# A nanobody against a DUF2007 domain

A phenylalanine on a β-strand, directly preceded by another phenylalanine and a proline, was the most distinctive residue of this site. It belonged to the target, a DUF2007 domain-containing protein from Flavobacteriaceae, whose sequence here may represent a single domain.

Target sequence: MTVPNRHIKLYTGSFIEIQRLQLDLNDAEIPFFIKNNNESAKLAGFGSLSDSVELHIFAADLERATNILNALKSELNS

Starting nanobody (VHH): QVQLVESGGGLVQAGGSLRLSCAASGRTFSIKAMGWFRQAPGKEREIVGAIHLKGGYTYYADSVRGRVTISRDYAQNTVYLQMNSLKPEDTAVYYCAASLTNSMGSGNFEEYYRYWGQGTQVTVSS

Folding the sequences together gives this model.
Amino acid sequence: MTVPNRHIKLYTGSFIEIQRLQLDLNDAEIPFFIKNNNESAKLAGFGSLSDSVELHIFAADLERATNILNALKSELNS
Amino acid sequence: QVQLVESGGGLVQAGGSLRLSCAASGRTFSIKAMGWFRQAPGKEREIVGAIHLKGGYTYYADSVRGRVTISRDYAQNTVYLQMNSLKPEDTAVYYCAASLTNSMGSGNFEEYYRYWGQGTQVTVSS
Repeated sequence: MTVPNRHIKLYTGSFIEIQRLQLDLNDAEIPFFIKNNNESAKLAGFGSLSDSVELHIFAADLERATNILNALKSELNS
Repeated sequence: QVQLVESGGGLVQAGGSLRLSCAASGRTFSIKAMGWFRQAPGKEREIVGAIHLKGGYTYYADSVRGRVTISRDYAQNTVYLQMNSLKPEDTAVYYCAASLTNSMGSGNFEEYYRYWGQGTQVTVSS
């Protein structure tokens, strides 16, 4: 039986946070999906809000992706 | 430069099966993910599924989950879309697409796929 291949949410954040996160995940060769809860992010993106963009990964990558996320959060807070 | 060529489309009875192929050529080492998309007349193009080439992870849209499988022939730079239990609503032009990043997609999946094939017609008759 094929293992379920659905993705899980790693982080919800601003466009800027998600842009940085996807660059770090890309460098680590971790596949990801971007879900903009505001489908009209292009239409209403400027008022959509502080933390509306979701980044999802496959569960198998959760530990590695979480380490990357935590490192990024530390960098942005310093 | 990457070129993608789809093949395997055609006419098939409802309940039948069809396997589409997508052959990649050119700078194929730069491809990180490949996706299958389809567009029915009068509708927006939608993702069918995608595969992360290094990791082998696959994703399938809910509308086709359980009926399609994406696989890769590593030696041939070819990905396949196996479609089973086909329905008339699966009638569409099917496109292969390639991403040079490890993004598998988003709400606007097309944004992440840089190269596209010309498409192959699949028609499912009742």

That phenylalanine was target F33. Numbering runs sequentially along each chain, and residues belong to the nanobody unless marked as the target's. All structures were computed, and every verdict came from a predicted interface score, with no affinity measured. A script chose the substitutions and made each mutant from the template, meaning the best design so far.

## Position 59 and the middle of CDR3

The first mutant combined Y59A in CDR2 with S106N in CDR3, the second and third of the nanobody's binding loops. The starting design could not be placed reliably on the target, so neither old residue had assignable contacts. The score was essentially unchanged, and the template stayed. The mutant's placement was also uncertain, which left little to learn about either position.

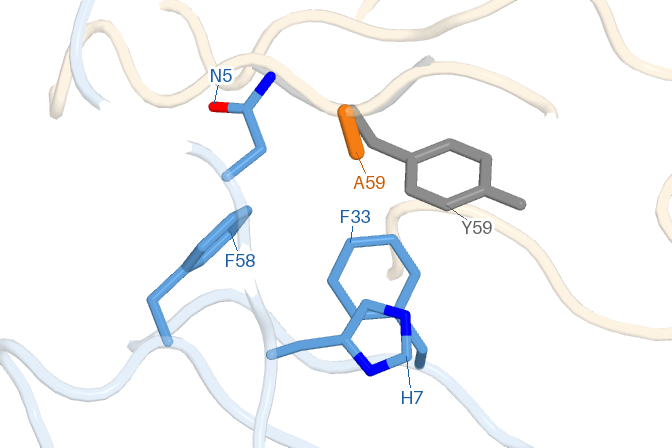
Y59A near target H7, F33 and F58, with the old side chain in gray, the new one in orange and target residues in blue. Each close-up shows one of several predicted models, with close polar atoms joined by dashes; some don't hold up in repeat predictions, and the text doesn't count them.

S106H and N108R came next, both in CDR3 and again without known contacts beforehand. The calculation favored this mutant, and it became the template. H106 rested against target F33, while R108 found no lasting partner. Contact between the histidine and phenylalanine rings may have helped settle the loop, but the effects of the two substitutions could not be separated.

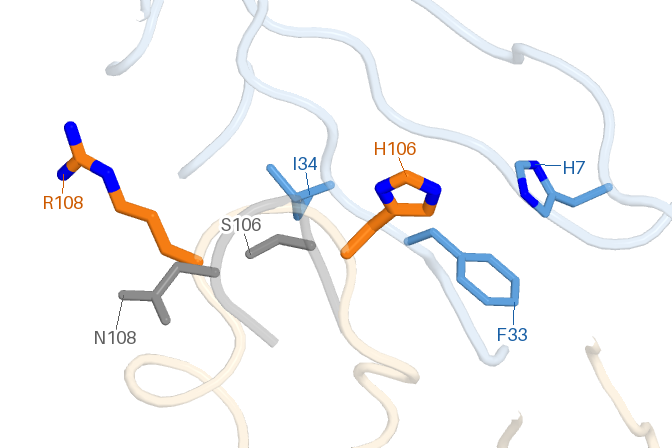
S106H and N108R, shown with target H7, F33 and I34.

G105W put the largest side chain in place of a glycine that only grazed target F32 and F33. The mutant was predicted to bind worse and was dropped. It had no dependable placement, so contacts could not explain the loss. Glycine allows backbone shapes that other residues resist, and this version of the loop may have needed that freedom.

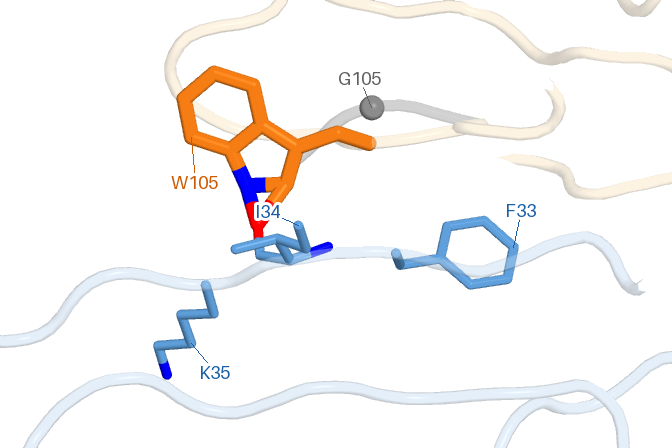
G105W beside target F33, I34 and K35.

S103I was paired with H106S, a return to serine. S103 had lain against target F32, and H106 against target F33. The modelled interaction got stronger, and both substitutions were kept. I103 still met target F32, S106 lightly brushed target I34, and the backbone of G105 gained a hydrogen bond to the backbone of that same isoleucine. A hydrocarbon side chain at 103 plausibly suited the phenyl ring better than a hydroxyl did, although the smaller residue at 106 could also have let the loop approach the strand.

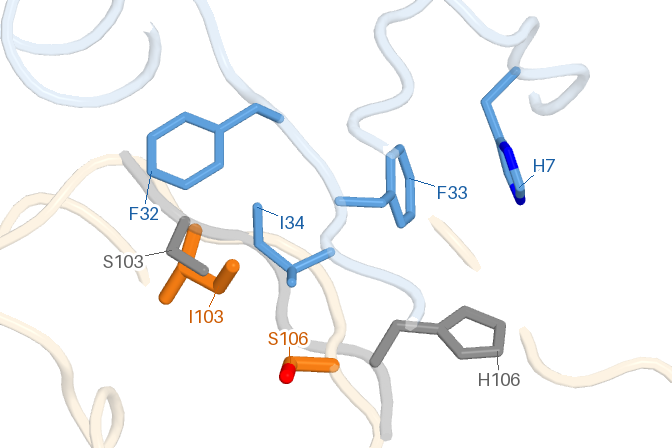
S103I and H106S among target H7, F32, F33 and I34.

## The tyrosines on either side

Y59I and Y112L exchanged two tyrosines for aliphatic residues. Y59 had contacted target H7 and F33, while Y112, in CDR3, had leaned on and hydrogen-bonded to target Q22 in a helix. This mutant was far inferior by the score and was discarded. I59 touched target F33 and F58, but L112 had no stable contact. The nanobody also shifted, separating K54 from target E29 and M104 from target F33, and breaking the hydrogen bond from Y57 to target D61. One or both tyrosines probably helped set its orientation.

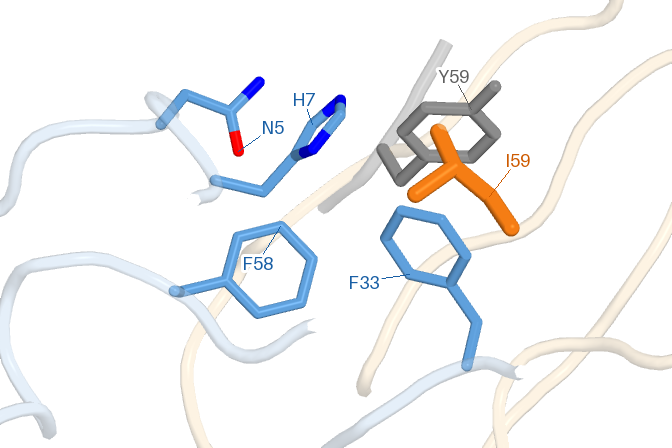
Y59I with target N5, H7, F33 and F58.

## Along the target strand and the loop before it

G107D added a short acidic side chain where glycine had made only glancing contact with target I34. Predicted to bind better, this mutant became the template. D107 made a backbone-to-backbone hydrogen bond with target I34, lay against target K35 and N36, and hydrogen-bonded to both the backbone and side chain of the latter. Its neighbours joined in: S106 packed against target I34 and bonded to its backbone, and R108 reached target N36. Aspartate is a good hydrogen-bond acceptor, and it likely fastened this stretch of CDR3 to the polar end of the strand.

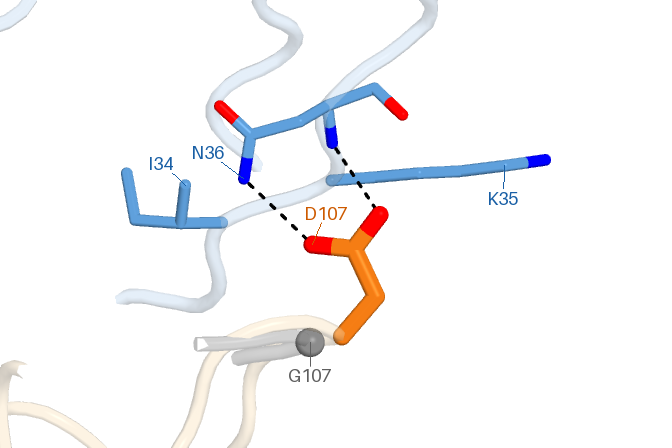
G107D alongside target I34, K35 and N36.

N102Y altered a well-connected CDR3 residue. N102 had hydrogen-bonded to target N26 and E29, touched target E29 and F32, and paired with the backbone of target F32. The calculation disfavored the change, so asparagine stayed. Y102 preserved the bonds made by its own backbone but lost those of the side chain. Despite new contacts from H52 and T101, the salt bridge from K32 to target E29 disappeared, as did the hold of Y57 on target F58 and D61. A large ring apparently could not stand in for a compact amide that both donates and accepts hydrogen bonds.

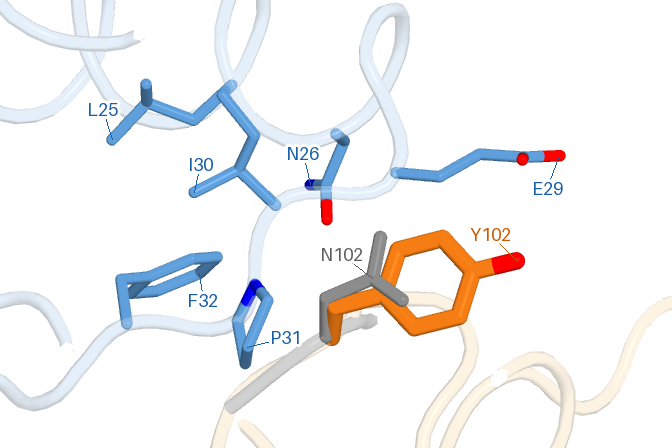
N102Y amid target N26, E29, P31 and F32.

H52V in CDR2 accompanied T101H in CDR3. H52 had sat on target P31, and T101 had skimmed target N26 and F32. The modelled interaction became much weaker, and neither substitution was retained. V52 scarcely reached the proline, and H101 remained marginal. Y57 lost its bond to target D61, while N102 lost its bond to the backbone of target N26 and its packing against target E29. Valine may have been too short to cover the proline, though the bulkier residue at 101 could also have disturbed N102.

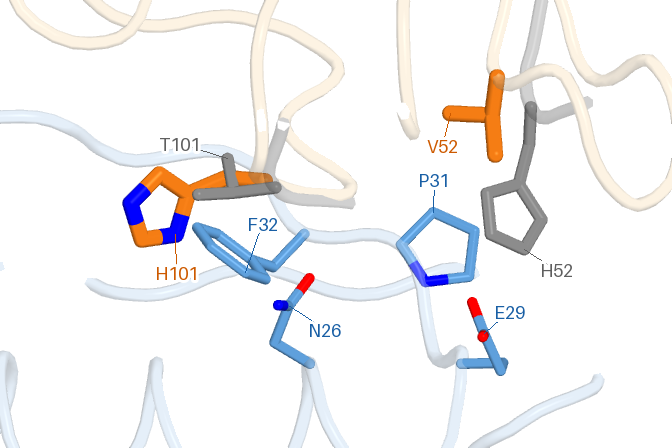
H52V and T101H near target N26, E29, P31 and F32.

M104F changed a CDR3 methionine that nestled among target P31, F33 and F58 and paired with the backbone of target F32. The mutant was predicted to bind far worse and was set aside. F104 kept all those partners, and Y59 gained target N5. However, I103 came away from target I34, S106 lost its bond to that residue's backbone, and D107 lost a bond to target N36. The flexible methionine probably fitted this hydrophobic patch in a way that a rigid ring could not without displacing the surrounding loop.

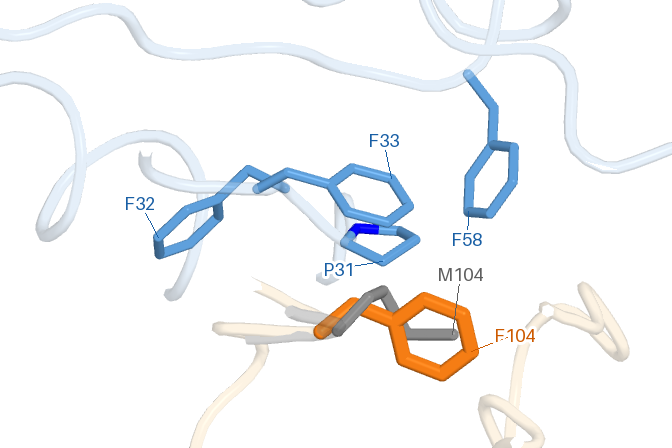
M104F against target P31, F32, F33 and F58.

H52F, made alone, replaced the polar ring resting on target P31 with a larger, nonpolar one. It was strongly disfavored by the calculation, and the template stood. F52 touched target E29 as well as the proline. N102 lost its hydrogen bond to that glutamate, instead packing against target N26 and bonding to the backbones of target L25 and I30. The phenyl ring seemed to have rearranged the polar network nearby, and the added contacts did not make up for it.

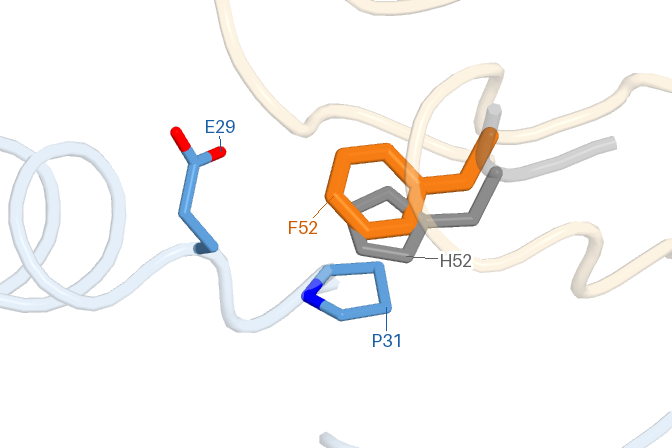
H52F next to target E29 and P31.

## CDR2 and CDR3 around the phenylalanines

Y59F and R108K were both conservative substitutions. Y59 had rested on target H7 and F33, and R108 on target N36. The score hardly moved, and the template was left as it was. Both new residues kept the same partners, suggesting that neither the hydroxyl at 59 nor arginine's particular charged group at 108 was essential.

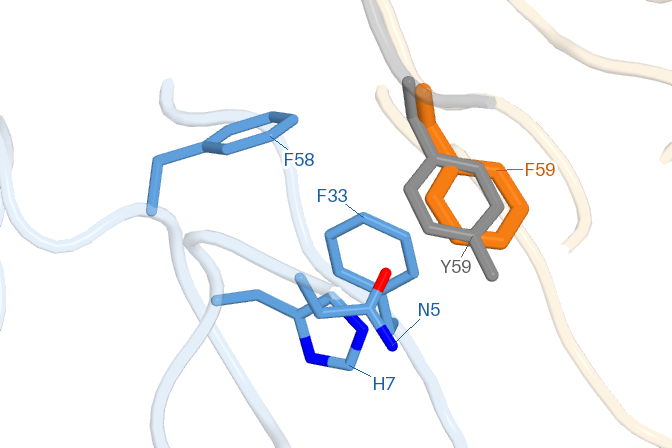
Y59F beside target N5, H7, F33 and F58.

T58V and I103L also roughly preserved size. T58 had just reached target F58, whereas I103 had spanned target F32, F33 and I34. By the score this mutant was markedly inferior, and it went no further. V58 brushed target P4 and F58, L103 kept the isoleucine's partners, and Y57 gained target A60. Yet S106 lost its hold on target I34, and D107 no longer paired with that residue's backbone. Different branching at 103 might have nudged CDR3 out of line, although a role for V58 could not be excluded.

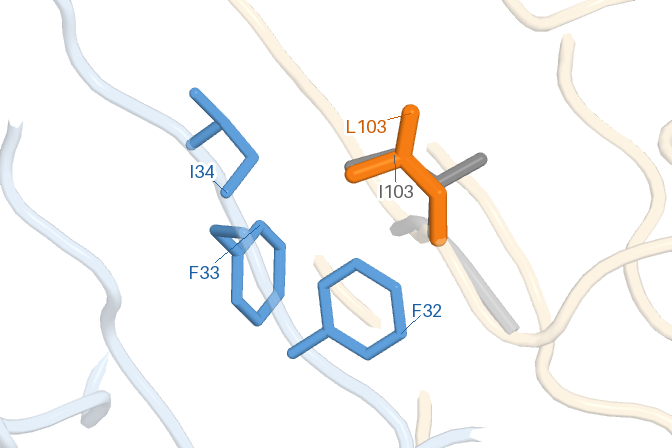
I103L with target F32, F33 and I34.

N102R and G105R introduced two long, positively charged side chains. N102 had bonded to target N26, E29 and F32, and G105 to the backbone of target I34. Predicted binding was much worse, and the pair was rejected. No reliable complex emerged, so the cause remained open. Losing the amide at 102 was a reasonable suspect, given N102Y, but bulk or charge at either position could have contributed.

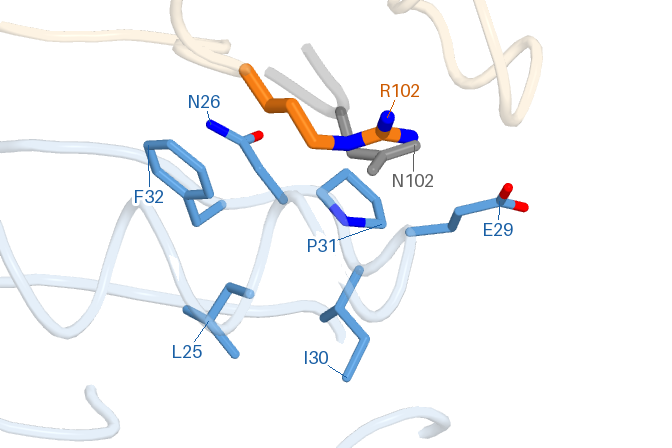
N102R near target N26, E29, P31 and F32.

## The helix side and its neighbouring glutamate

K54R exchanged one basic residue for another in CDR2, where lysine had lain against target E29. The calculation showed no real preference, so lysine remained. R54 met the same glutamate, and Y57 picked up target A60. Either long, basic side chain appeared adequate for this contact.

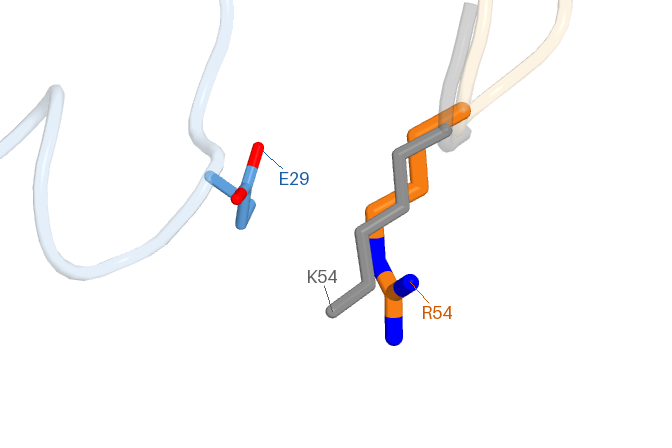
K54R beside target E29.

Y112K removed the ring that lay across target Q22 and I34, along with the tyrosine's hydrogen bond to the glutamine. The modelled interaction weakened sharply, and tyrosine was retained. K112 made no persistent contact. Although Y57 gained target A60, N102 stopped packing against target F32, and S106 and D107 lost bonds to target I34 and N36, respectively. Like leucine earlier, lysine failed to engage the helix, which suggested that tyrosine's reach and rigidity helped brace CDR3.

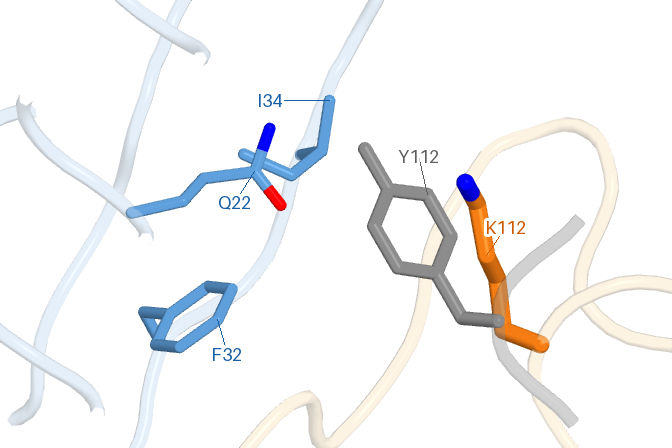
Y112K with target Q22, F32 and I34.

## The strand and the edges of the site

K32R in CDR1 was combined with S106L. K32 had formed a salt bridge with target E29, and S106 had touched target I34 and bonded to its backbone. The calculation heavily disfavored this mutant, leaving the template unchanged. R32 preserved the salt bridge. L106 spread over target H7, F33 and I34 but had no hydroxyl to make serine's bond, and D107 lost packing and a hydrogen bond with target N36. These changes pointed toward leucine as the likelier cause, without isolating it.

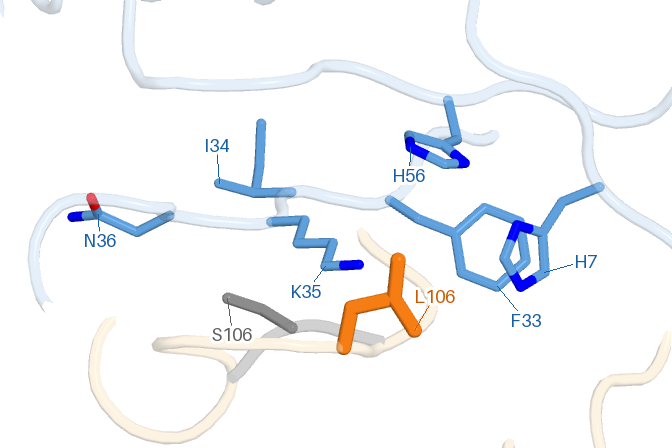
S106L among target H7, F33, I34, K35 and N36.

G56P and G105W replaced two glycines. G56, in CDR2, had lacked a regular partner, and G105 had paired with the backbone of target I34. This mutant was superior by the score, and both substitutions were adopted. P56 met target V3, while W105 lay against target F33 and kept the backbone bond, though I103 lost contact with target I34.

G105W alone had been disfavored in an earlier template. The intervening substitutions at 103, 106 and 107 may have secured CDR3 enough to accommodate the indole ring. Alternatively, proline may have supplied the gain by stiffening CDR2 and adding a nonpolar contact.

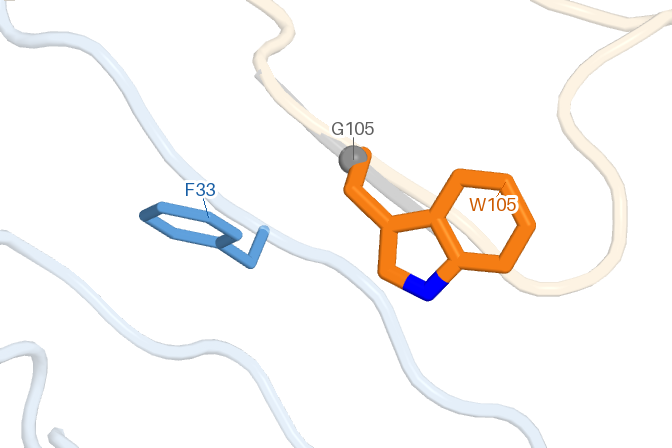
G105W beside target F33.

## The interface as a whole

That mutant was the best design overall. It differed from the start by G56P, S103I, G105W, G107D and N108R, was predicted to bind far better, and had a confidently modelled interface.

Final nanobody: QVQLVESGGGLVQAGGSLRLSCAASGRTFSIKAMGWFRQAPGKEREIVGAIHLKGPYTYYADSVRGRVTISRDYAQNTVYLQMNSLKPEDTAVYYCAASLTNIMWSDRFEEYYRYWGQGTQVTVSS

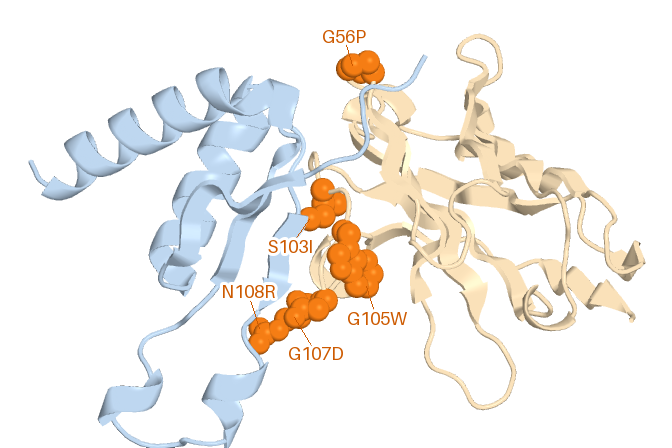
The whole final complex, with the target in pale blue, the nanobody in pale orange and side chains that differ from the start as orange spheres.

The predictions favored a CDR3 running along the target strand, with the backbones of N102 and M104 bonded to target F32, and those of W105 and D107 to target I34. Small polar side chains secured the ends of this stretch: asparagine at 102 for target N26 and E29, serine at 106 for the backbone of target I34, and aspartate at 107 for target N36. Between them, the preferred residues were hydrophobic, with isoleucine at 103 on target F32 and flexible methionine at 104 among target P31, F33 and F58. Tryptophan at 105 was favored only in the later loop and together with proline at 56.

Around this core, the calculation preferred tyrosine at 112 for target Q22 and histidine at 52 for target P31. An aromatic ring at 59, the salt bridge from K32 to target E29 and the bond from Y57 to target D61 completed the favored arrangement, while lysine and arginine served about equally at 54 and 108. The predictions argued against bulky replacements at 102, phenylalanine at 52 or 104, and loss of the tyrosine at 112. Less certainly, they also disfavored leucine at 103 or 106. Several of these substitutions kept or even added local packing, but cost the hydrogen bonds that held CDR3 against the target.